# Changes to an antibody Fv designed against Ycf34

The target is the bacterial iron-sulfur protein Ycf34.

Target sequence: MCICVDCRWVDRCQAYHAVERQHGVDHLSDVPDFEPRSPRIHVSVMDLPGGGAGIEWDVRACSSFTPDPGRWGRLRPGQAVPD

Starting Fv, numbered sequentially along each chain: VH: QVQLPESGPRLVKPSETLSLTCSVSGESISSSGYKDTWIRQHPGKGLEWIGNIKHDGDTYYSPSLKTRLTISIDTSKNQFYLRLNSATAADTAVYYCARGTDPSGIPNSPYFVMDVWGQGTTVTVSS VL: DIVMTQSPLSLPVTPGEPASISCRSSQSYGGFDVTVVPDWYLQKPGQSPQLLIYLDKYRFSGVPDRFSGSGSGTYFTLKISRVEAEDVGVYYCMQNVFPPLTFGQGTKVEIK

Predicted complex (target, then binder):
Amino acid sequence: MCICVDCRWVDRCQAYHAVERQHGVDHLSDVPDFEPRSPRIHVSVMDLPGGGAGIEWDVRACSSFTPDPGRWGRLRPGQAVPD
Amino acid sequence: QVQLPESGPRLVKPSETLSLTCSVSGESISSSGYKDTWIRQHPGKGLEWIGNIKHDGDTYYSPSLKTRLTISIDTSKNQFYLRLNSATAADTAVYYCARGTDPSGIPNSPYFVMDVWGQGTTVTVSS
Amino acid sequence: DIVMTQSPLSLPVTPGEPASISCRSSQSYGGFDVTVVPDWYLQKPGQSPQLLIYLDKYRFSGVPDRFSGSGSGTYFTLKISRVEAEDVGVYYCMQNVFPPLTFGQGTKVEIK
């Protein structure tokens, strides 16, 4: 679970932009201009439904985290928050 | 049955360019999704990644070799190449080519493994 | 760059007994604090390296089930449940989650 979805910087953050690319989802911004301090990226492996393996990236801690609960959802109304 | 024989001069003089060819057989080098890779192994030492190239010409180089290194591809000959300028004795090694593939299936992932390797060719840099 | 550190560097074994090799990754990457997932290669004497295990725990096609990988975060283990004579060689862990691709130093497994 990536904490960035509840961070005020989520649509500008270079770390979250990298998470979006890793997961093949649309970017909130094509030009992320915010460089976070000390993001901690947890990398894990999951079984894929059709066989094989996937890699997941999750930001689990970040010194620049600035709480804005529900921010991702407000930027994309009606869409499910990425997990 | 993809095969990746390496070829080129086995002796290189100091300051000259080390040049190697990897000939790909059993599959087209133009197939998308592959990262065609050079690895070397110094005498009595472990494996060192040199760099890789994709069919579209995108290259990725080891930071320690980047200033002397060129990797290129010729799809019409089904070959990719290593050029390492200004060779020194420290470049003496067995050089392998290998084919990188991504078994994870995640789009745009930089991850790959090397599931096919060449036999290796020894290059000695000496007067 | 992510540094992969293997232990032990030399591992004498008796055929039929288990063997275990560990691999630890550094955590710092470009201002990020990261974890990795390793891949494992075997280089038998006089041969090119071959892929054994990818993404920590998945055996590559044709690899016997006596080989297994486990671990999490920054510490990983390759286990051979019953060593056979054909298992001798140098084992390398590798990571390629965070460029550049880096190998461990190798663990030489040999019959004692």
């Amino acid at each position: 679970m990536c904490i960035c979805v509840d961070c005020r910087w989520v649509d500008r953050c270079q770390a979250y932009h990298a998470v979006e690319r890793q997961h093949g989802v649309d970017h909130l911004s094509d030009v992320p201009d915010f460089e976070p301090r000390s993001p901690r990226i947890h990398v894990s492996v999951m079984d894929l439904p059709g066989g094989g393996a996937g890699i997941e990236w999750d930001v689990r801690a970040c010194s620049s985290f600035t709480p804005d609960p529900g921010r991702w959802g407000r930027l994309r109304p009606g869409q499910a928050v990425p997990d | 049955q993809v095969q990746l024989p390496e070829s080129g001069p086995r002796l290189v003089k100091p300051s000259e360019t080390l040049s190697l060819t990897c000939s790909v057989s059993g599959e087209s080098i133009s197939s998308s999704g592959y990262k065609d890779t050079w690895i070397r192994q110094h005498p009595g030492k472990g494996l060192e990644w040199i760099g890789n190239i994709k069919h579209d010409g995108d290259t990725y180089y080891s930071p320690s070799l980047k200033t002397r290194l060129t990797i290129s591809i010729d799809t019409s000959k089904n070959q990719f190449y290593l050029r390492l300028n200004s060779a020194t004795a420290a470049d003496t090694a067995v050089y392998y080519c290998a084919r990188g593939t991504d078994p994870s299936g995640i789009p745009n992932s930089p991850y790959f493994v090397m599931d096919v390797w060449g036999q290796g060719t020894t290059v000695t840099v000496s007067s | 760059d992510i540094v992969m550190t293997q232990s032990p560097l030399s591992l004498p074994v008796t055929p039929g007994e288990p063997a275990s090799i560990s691999c630890r990754s550094s955590q710092s990457y470009g201002g990020f604090d990261v974890t990795v997932v390793p891949d494992w290669y075997l280089q038998k004497p006089g041969q090119s390296p071959q892929l054994l295990i990818y993404l920590d725990k998945y055996r590559f096609s044709g690899v016997p089930d006596r080989f297994s990988g486990s671990g999490s975060g920054t510490y990983f283990t390759l286990k051979i449940s019953r060593v056979e004579a054909e298992d001798v060689g140098v084992y390398y862990c590798m990571q390629n989650v965070f460029p550049p691709l880096t190998f461990g130093q190798g663990t030489k497994v040999e019959i004692k």

All structures and binding effects here were predicted by computation, and none was measured.

## 1. Light-chain V34L

Light-chain V34L, in CDR-L1, was inferior by the score to the starting design, our initial baseline. Leucine extended a hydrophobic side chain by one carbon, but neither antibody could be placed reliably on the target, so no contact explained the difference.

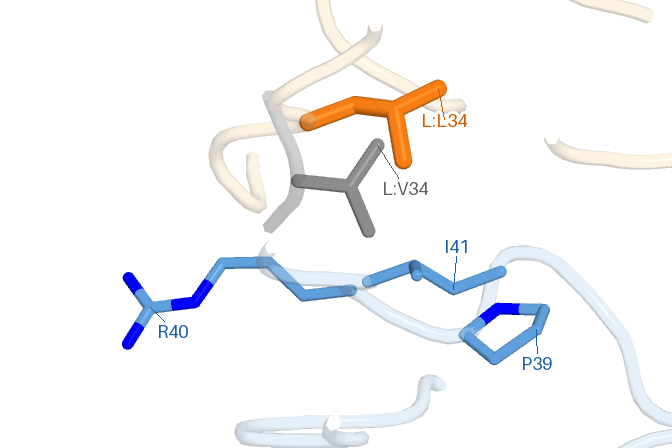
Light-chain V34L near target P39, R40 and I41, with the old binder overlaid on the new pose (old side chain gray, new orange, target residues blue). Here and below, any dashes link polar atoms that lie close in one sampled model; the text counts only contacts that most of the models share.

## 2. Heavy-chain Y111E

With heavy-chain Y111E, predicted affinity fell. The change replaced an aromatic ring in CDR-H3 with a negative charge. The binding mode remained uncertain, leaving the cause open.

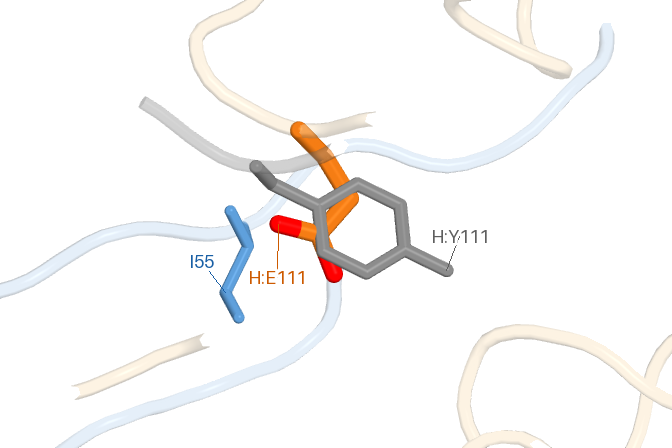
Heavy-chain Y111E near target I55, with the old binder overlaid on the new pose.

## 3. Light-chain F98L

Light-chain F98L was expected to be a weaker binder. Leucine kept this CDR-L3 position hydrophobic but offered less surface than the ring. Without a dependable pose, I could not tie that to a particular contact.

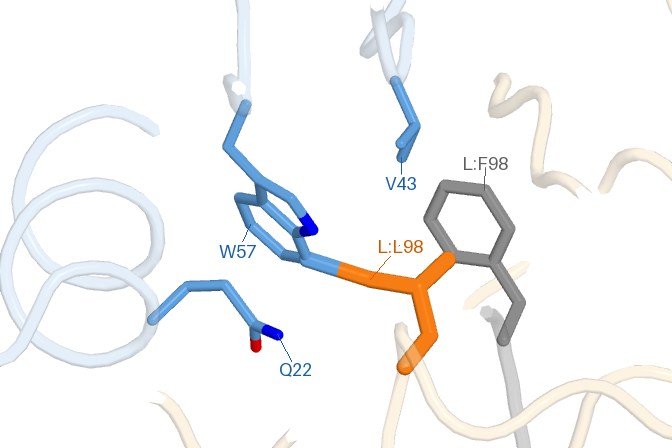
Light-chain F98L with target Q22, V43 and W57.

## 4. Light-chain L55G/V97T

Predicted affinity fell with light-chain L55G/V97T. One change removed a CDR-L2 side chain, and the other put a hydroxyl in place of a methyl in CDR-L3. Both reduced hydrophobic surface, but their effects could not be separated and the placement stayed unresolved. The starting design remained the baseline.

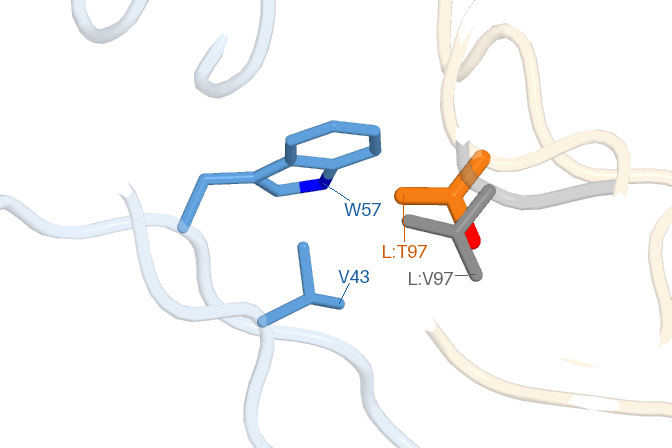
Light-chain V97T with target V43 and W57.

## 5. Heavy-chain P110R

Heavy-chain P110R was superior by the score and became the baseline. A credible complex now emerged, with this CDR-H3 arginine resting against target Q22 in a helix. It also lay near target R21, a like charge, so charge attraction was an unlikely explanation. Its long reach may have helped, as may freeing the loop from proline's constraint.

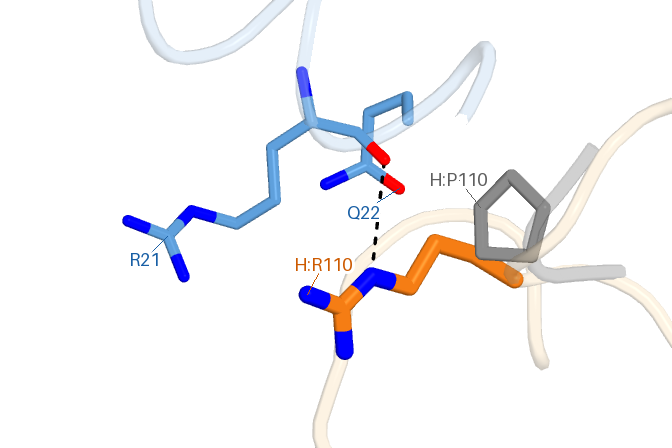
Heavy-chain P110R beside target R21 and Q22, with the old binder overlaid on the new pose.

## 6. Heavy-chain N108S/light-chain V37F

Combining heavy-chain N108S with light-chain V37F made predicted affinity fall sharply. In the baseline, heavy-chain N108 only grazed target Q22 and H23, while light-chain V37, in CDR-L1, sat against target V43 and V45 on a strand. The mutant had no reliable pose. I suspected crowding by phenylalanine, although the pair did not isolate it.

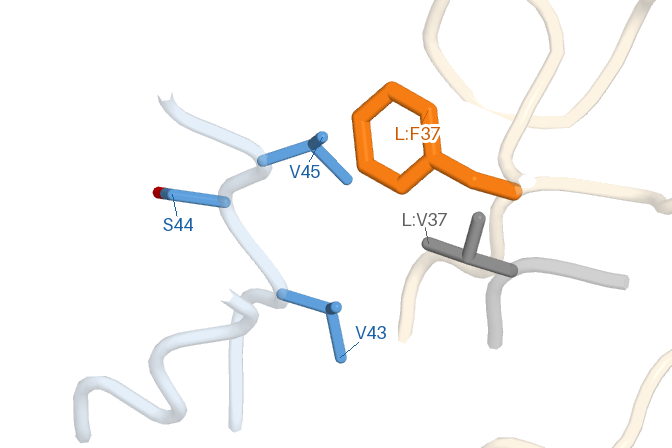
Light-chain V37F with target V43, S44 and V45.

## 7. Light-chain Y58G

Light-chain Y58G was far inferior by the score. This CDR-L2 tyrosine had lain against target V45 and A53 and hydrogen-bonded to D47. Glycine could supply neither the packing nor that bond, and the binding mode became uncertain, suggesting that tyrosine anchored this part of the interface.

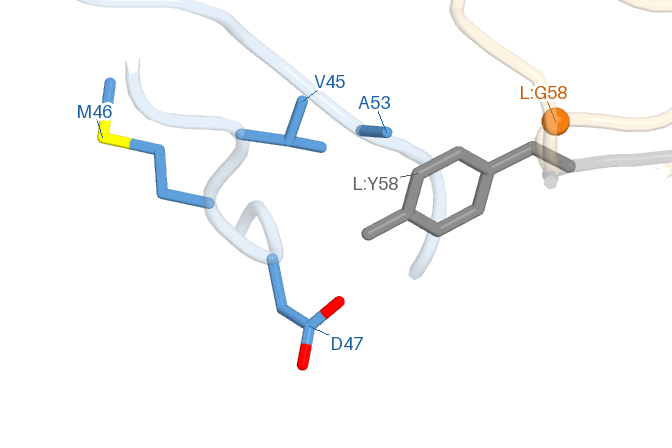
Light-chain Y58G with target V45, M46, D47 and A53.

## 8. Light-chain V37L

Light-chain V37L was expected to bind more weakly than the baseline. Valine had fitted against target V43 and V45, whereas leucine left no convincing complex. Together with the phenylalanine mutant, this suggested that the site suited a compact side chain and that hydrophobicity alone was insufficient.

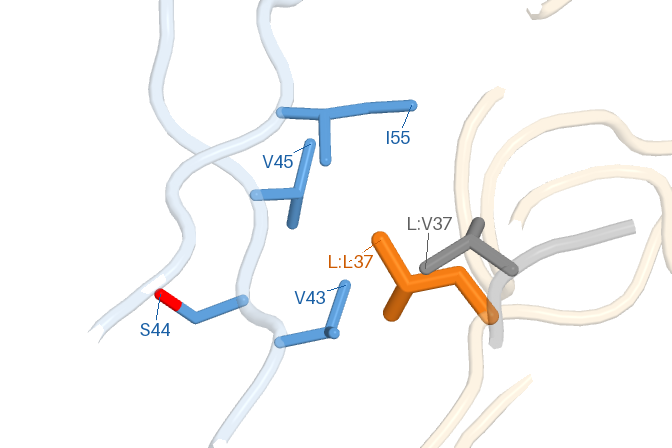
Light-chain V37L with target V43, S44, V45 and I55.

## 9. Heavy-chain S104R/R110D

Predicted affinity fell steeply for heavy-chain S104R/R110D. In CDR-H3, S104 had brushed target A53 and I55, and R110 had leaned on target Q22. Aspartate might have complemented target R21, but the pose lost its definition. Either added bulk at 104 or lost reach at 110 could have been responsible.

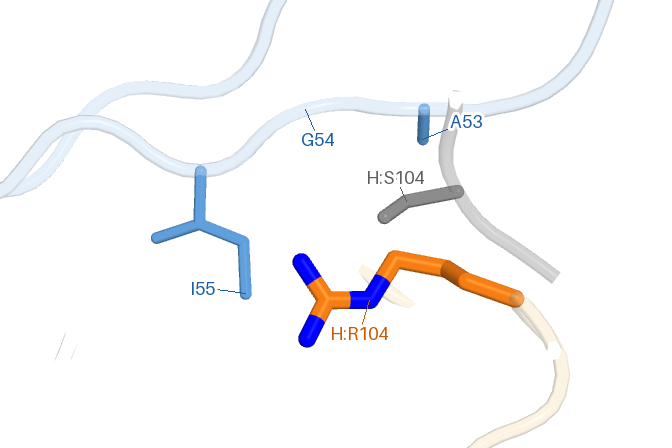
Heavy-chain S104R with target A53, G54 and I55.

## 10. Light-chain D33E

Light-chain D33E was expected to be a stronger binder and was carried forward with heavy-chain P110R. Like aspartate, this CDR-L1 glutamate formed main-chain hydrogen bonds with target P39 and I41, and both packed and formed a salt bridge with R40.

Elsewhere, light-chain F32 lost contact with target A18, light-chain V37 left target V43, and light-chain V97 lost a backbone hydrogen bond to target W57. The extra methylene may have eased the approach to R40, but the contacts did not explain the gain.

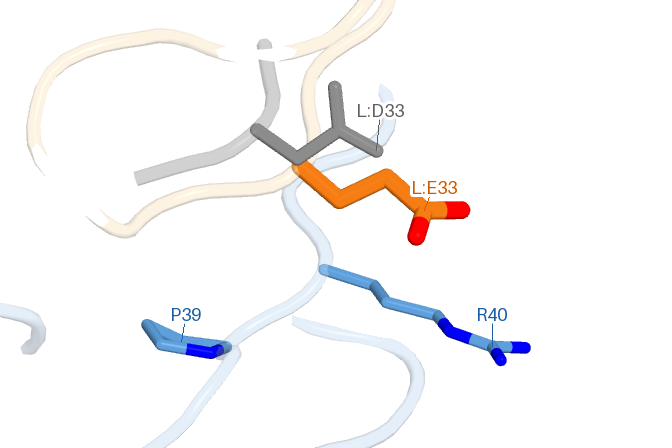
Light-chain D33E with target P39 and R40.

## 11. Light-chain G31S/Y58M

Light-chain G31S/Y58M was inferior by the score. In CDR-L1, serine extended glycine's glancing contact with target S38 and P39 to E35 and P36. Methionine kept target A53 but lost V45 and the hydrogen bond to D47, although light-chain V37 regained target V43. Losing tyrosine seemed the likelier cause, given Y58G, but serine was not tested alone.

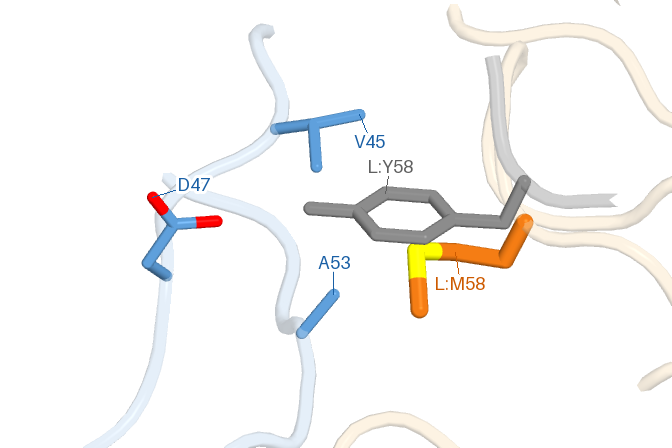
Light-chain Y58M with target V45, D47 and A53.

## 12. Heavy-chain S104N/light-chain T35A

Heavy-chain S104N with light-chain T35A was expected to be a much weaker binder. Heavy-chain S104 had only skimmed target A53 and G54. Light-chain T35, in CDR-L1, had paired its backbone with target I41 and hydrogen-bonded through its side chain to the backbone of V43. Alanine lacked that hydroxyl, which might explain why no clear pose survived, though the larger residue at 104 could also have contributed.

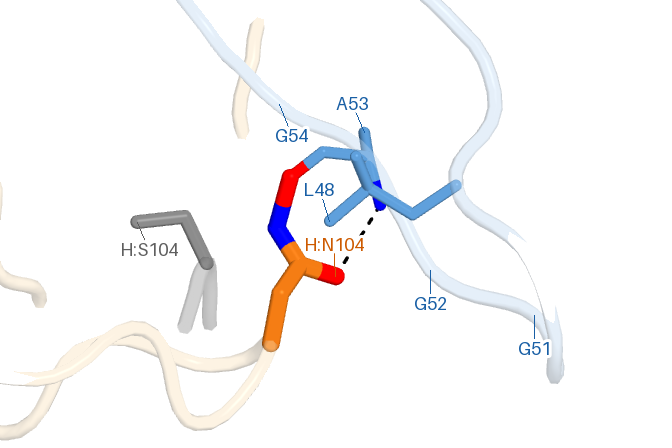
Heavy-chain S104N with target L48, G51, G52, A53 and G54.

## 13. Light-chain F32W/D56N

Predicted affinity rose with light-chain F32W/D56N, and both changes entered the baseline. In CDR-L1, tryptophan kept phenylalanine's contacts with target A15, P39 and I41 and also reached A18, spanning helix, loop and strand. Heavy-chain I106 settled against target H23, and light-chain V37 recovered target V43.

Position 56, in CDR-L2, made no persistent target contact as either residue. The larger ring was the more obvious explanation, but removing the negative charge could have helped indirectly.

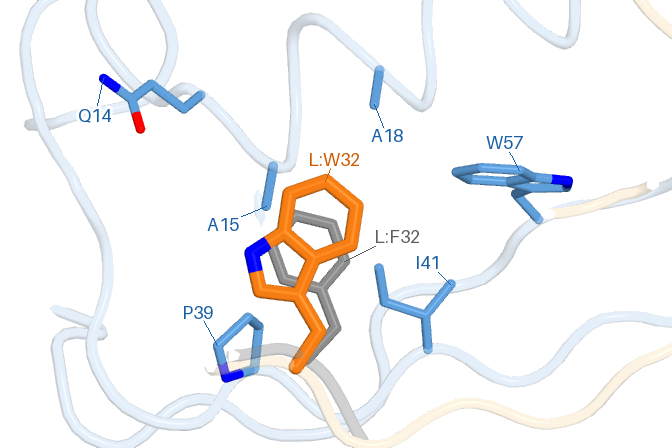
Light-chain F32W with target Q14, A15, A18, P39, I41 and W57.

## 14. Light-chain W32M

Light-chain W32M lowered predicted affinity. Methionine held target P39 and I41 but lost A15 and A18 on the helix. Packing also disappeared between heavy-chain R110 and target R21, and between light-chain V34 and target I41. This single change supported the idea that a broad ring bridged the site better than a flexible chain.

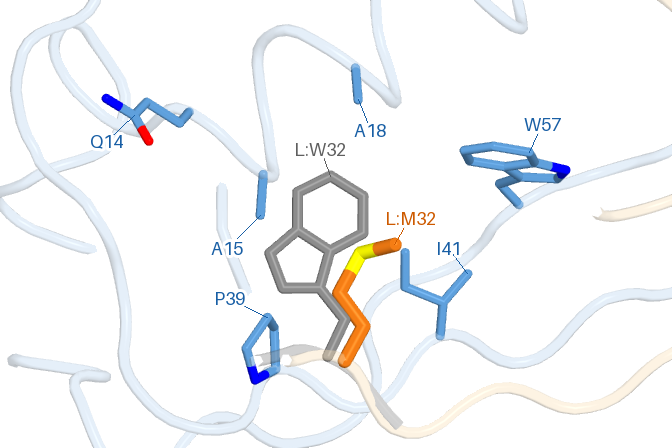
Light-chain W32M with target Q14, A15, A18, P39, I41 and W57.

## 15. Light-chain Y58L

Light-chain Y58L was expected to be a far weaker binder. Leucine preserved packing with target V45 and A53 and added I55, but could not hydrogen-bond to D47. Heavy-chain R110 also moved away from target R21. Every replacement at 58 had removed both ring and hydroxyl, so I inferred that aliphatic packing could not substitute for their combination.

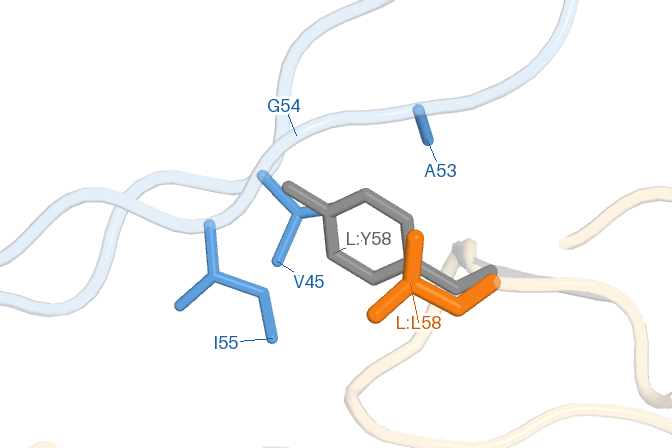
Light-chain Y58L near target V45, A53, G54 and I55, with the old binder overlaid on the new pose.

## 16. Heavy-chain S109A

Heavy-chain S109A left predicted affinity essentially unchanged and was not retained. Serine had made marginal contact with target R21 and Q22, while alanine made none consistently.

Around it, CDR-H3 rearranged its contacts. Heavy-chain S104 and R110 gained hydrogen bonds to the target backbone at A53 and I55, respectively. R110 moved from target R21 to H23, which heavy-chain I106 left. These gains and losses apparently balanced.

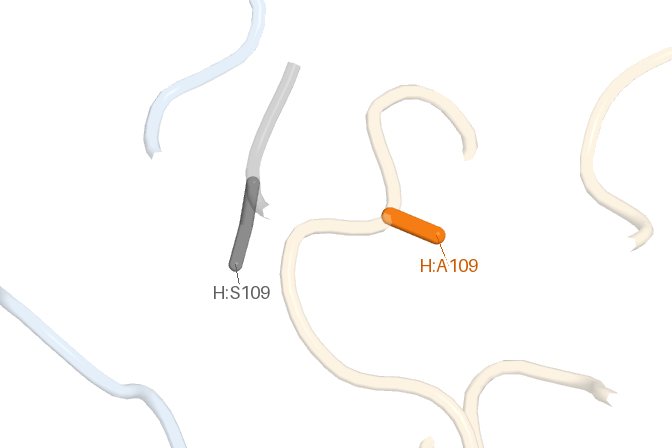
Heavy-chain S109A, with the old binder overlaid on the new pose and no target residue close enough to draw.

## 17. Light-chain T35R

With light-chain T35R, predicted affinity fell a long way. Arginine made main-chain hydrogen bonds with target I41 and V43 and packed against H42, but it lost threonine's side-chain bond to V43 and brought a positive charge near target R40. Light-chain V34 lost target I41, light-chain V37 lost target S44, and light-chain F98 shifted from target V43 to I41.

Repulsion and bulk probably both mattered, while the missing hydroxyl was a feature shared with the T35A mutant.

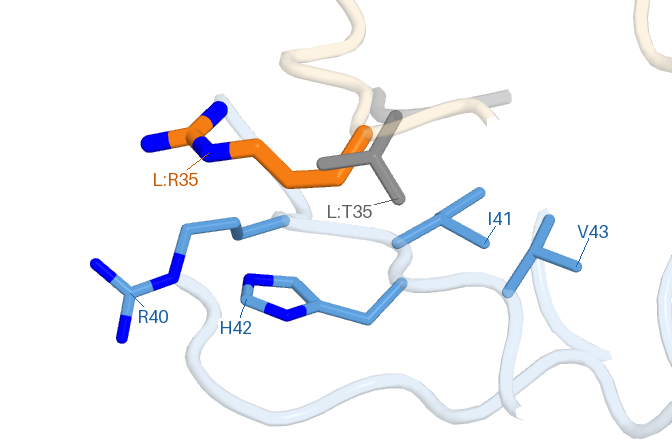
Light-chain T35R with target R40, I41, H42 and V43.

## What the predictions favored against Ycf34

The best design was mutant 13, carrying heavy-chain P110R and light-chain F32W/D33E/D56N. It was far superior to the start by the score, and its modelled interface was well defined.

Final sequences: VH: QVQLPESGPRLVKPSETLSLTCSVSGESISSSGYKDTWIRQHPGKGLEWIGNIKHDGDTYYSPSLKTRLTISIDTSKNQFYLRLNSATAADTAVYYCARGTDPSGIPNSRYFVMDVWGQGTTVTVSS VL: DIVMTQSPLSLPVTPGEPASISCRSSQSYGGWEVTVVPDWYLQKPGQSPQLLIYLNKYRFSGVPDRFSGSGSGTYFTLKISRVEAEDVGVYYCMQNVFPPLTFGQGTKVEIK

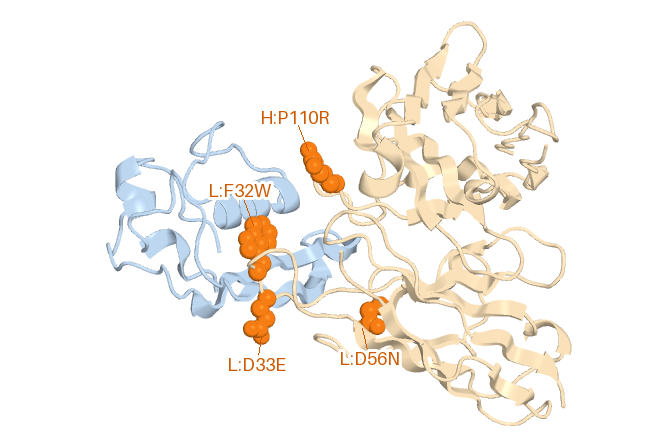
The final complex, with the target pale blue, the binder pale orange and side chains that differ from the start as orange spheres.

The light chain carried most of the interface, with CDR-L1 running along target P39 to V45. Here the predictions favored a broad aromatic at light-chain 32, glutamate at 33, threonine at 35 and compact valines at 34 and 37. E33 kept its backbone bonds and packing against target R40, although the salt bridge was not evident in the final model.

Light-chain Y58 suited a site combining nonpolar target V45 and A53 with the hydrogen-bond acceptor D47. Hydrophobic residues covered the remaining strand surface: light-chain L55 on target V45 and I55, light-chain V97 and F98 on target V43 and W57, and heavy-chain Y111 on target I55. At the helix, heavy-chain I106 met target H23, and arginine was favored over proline at heavy-chain 110 despite neighboring target R21.

The predictions argued against enlarging the light-chain valines at 34 and 37, placing arginine at light-chain 35 beside target R40, or giving up the aromatics at light-chain 32, 58 and 98 and heavy-chain 111. Larger residues at heavy-chain 104 were also suspect, though they were only tried alongside other changes.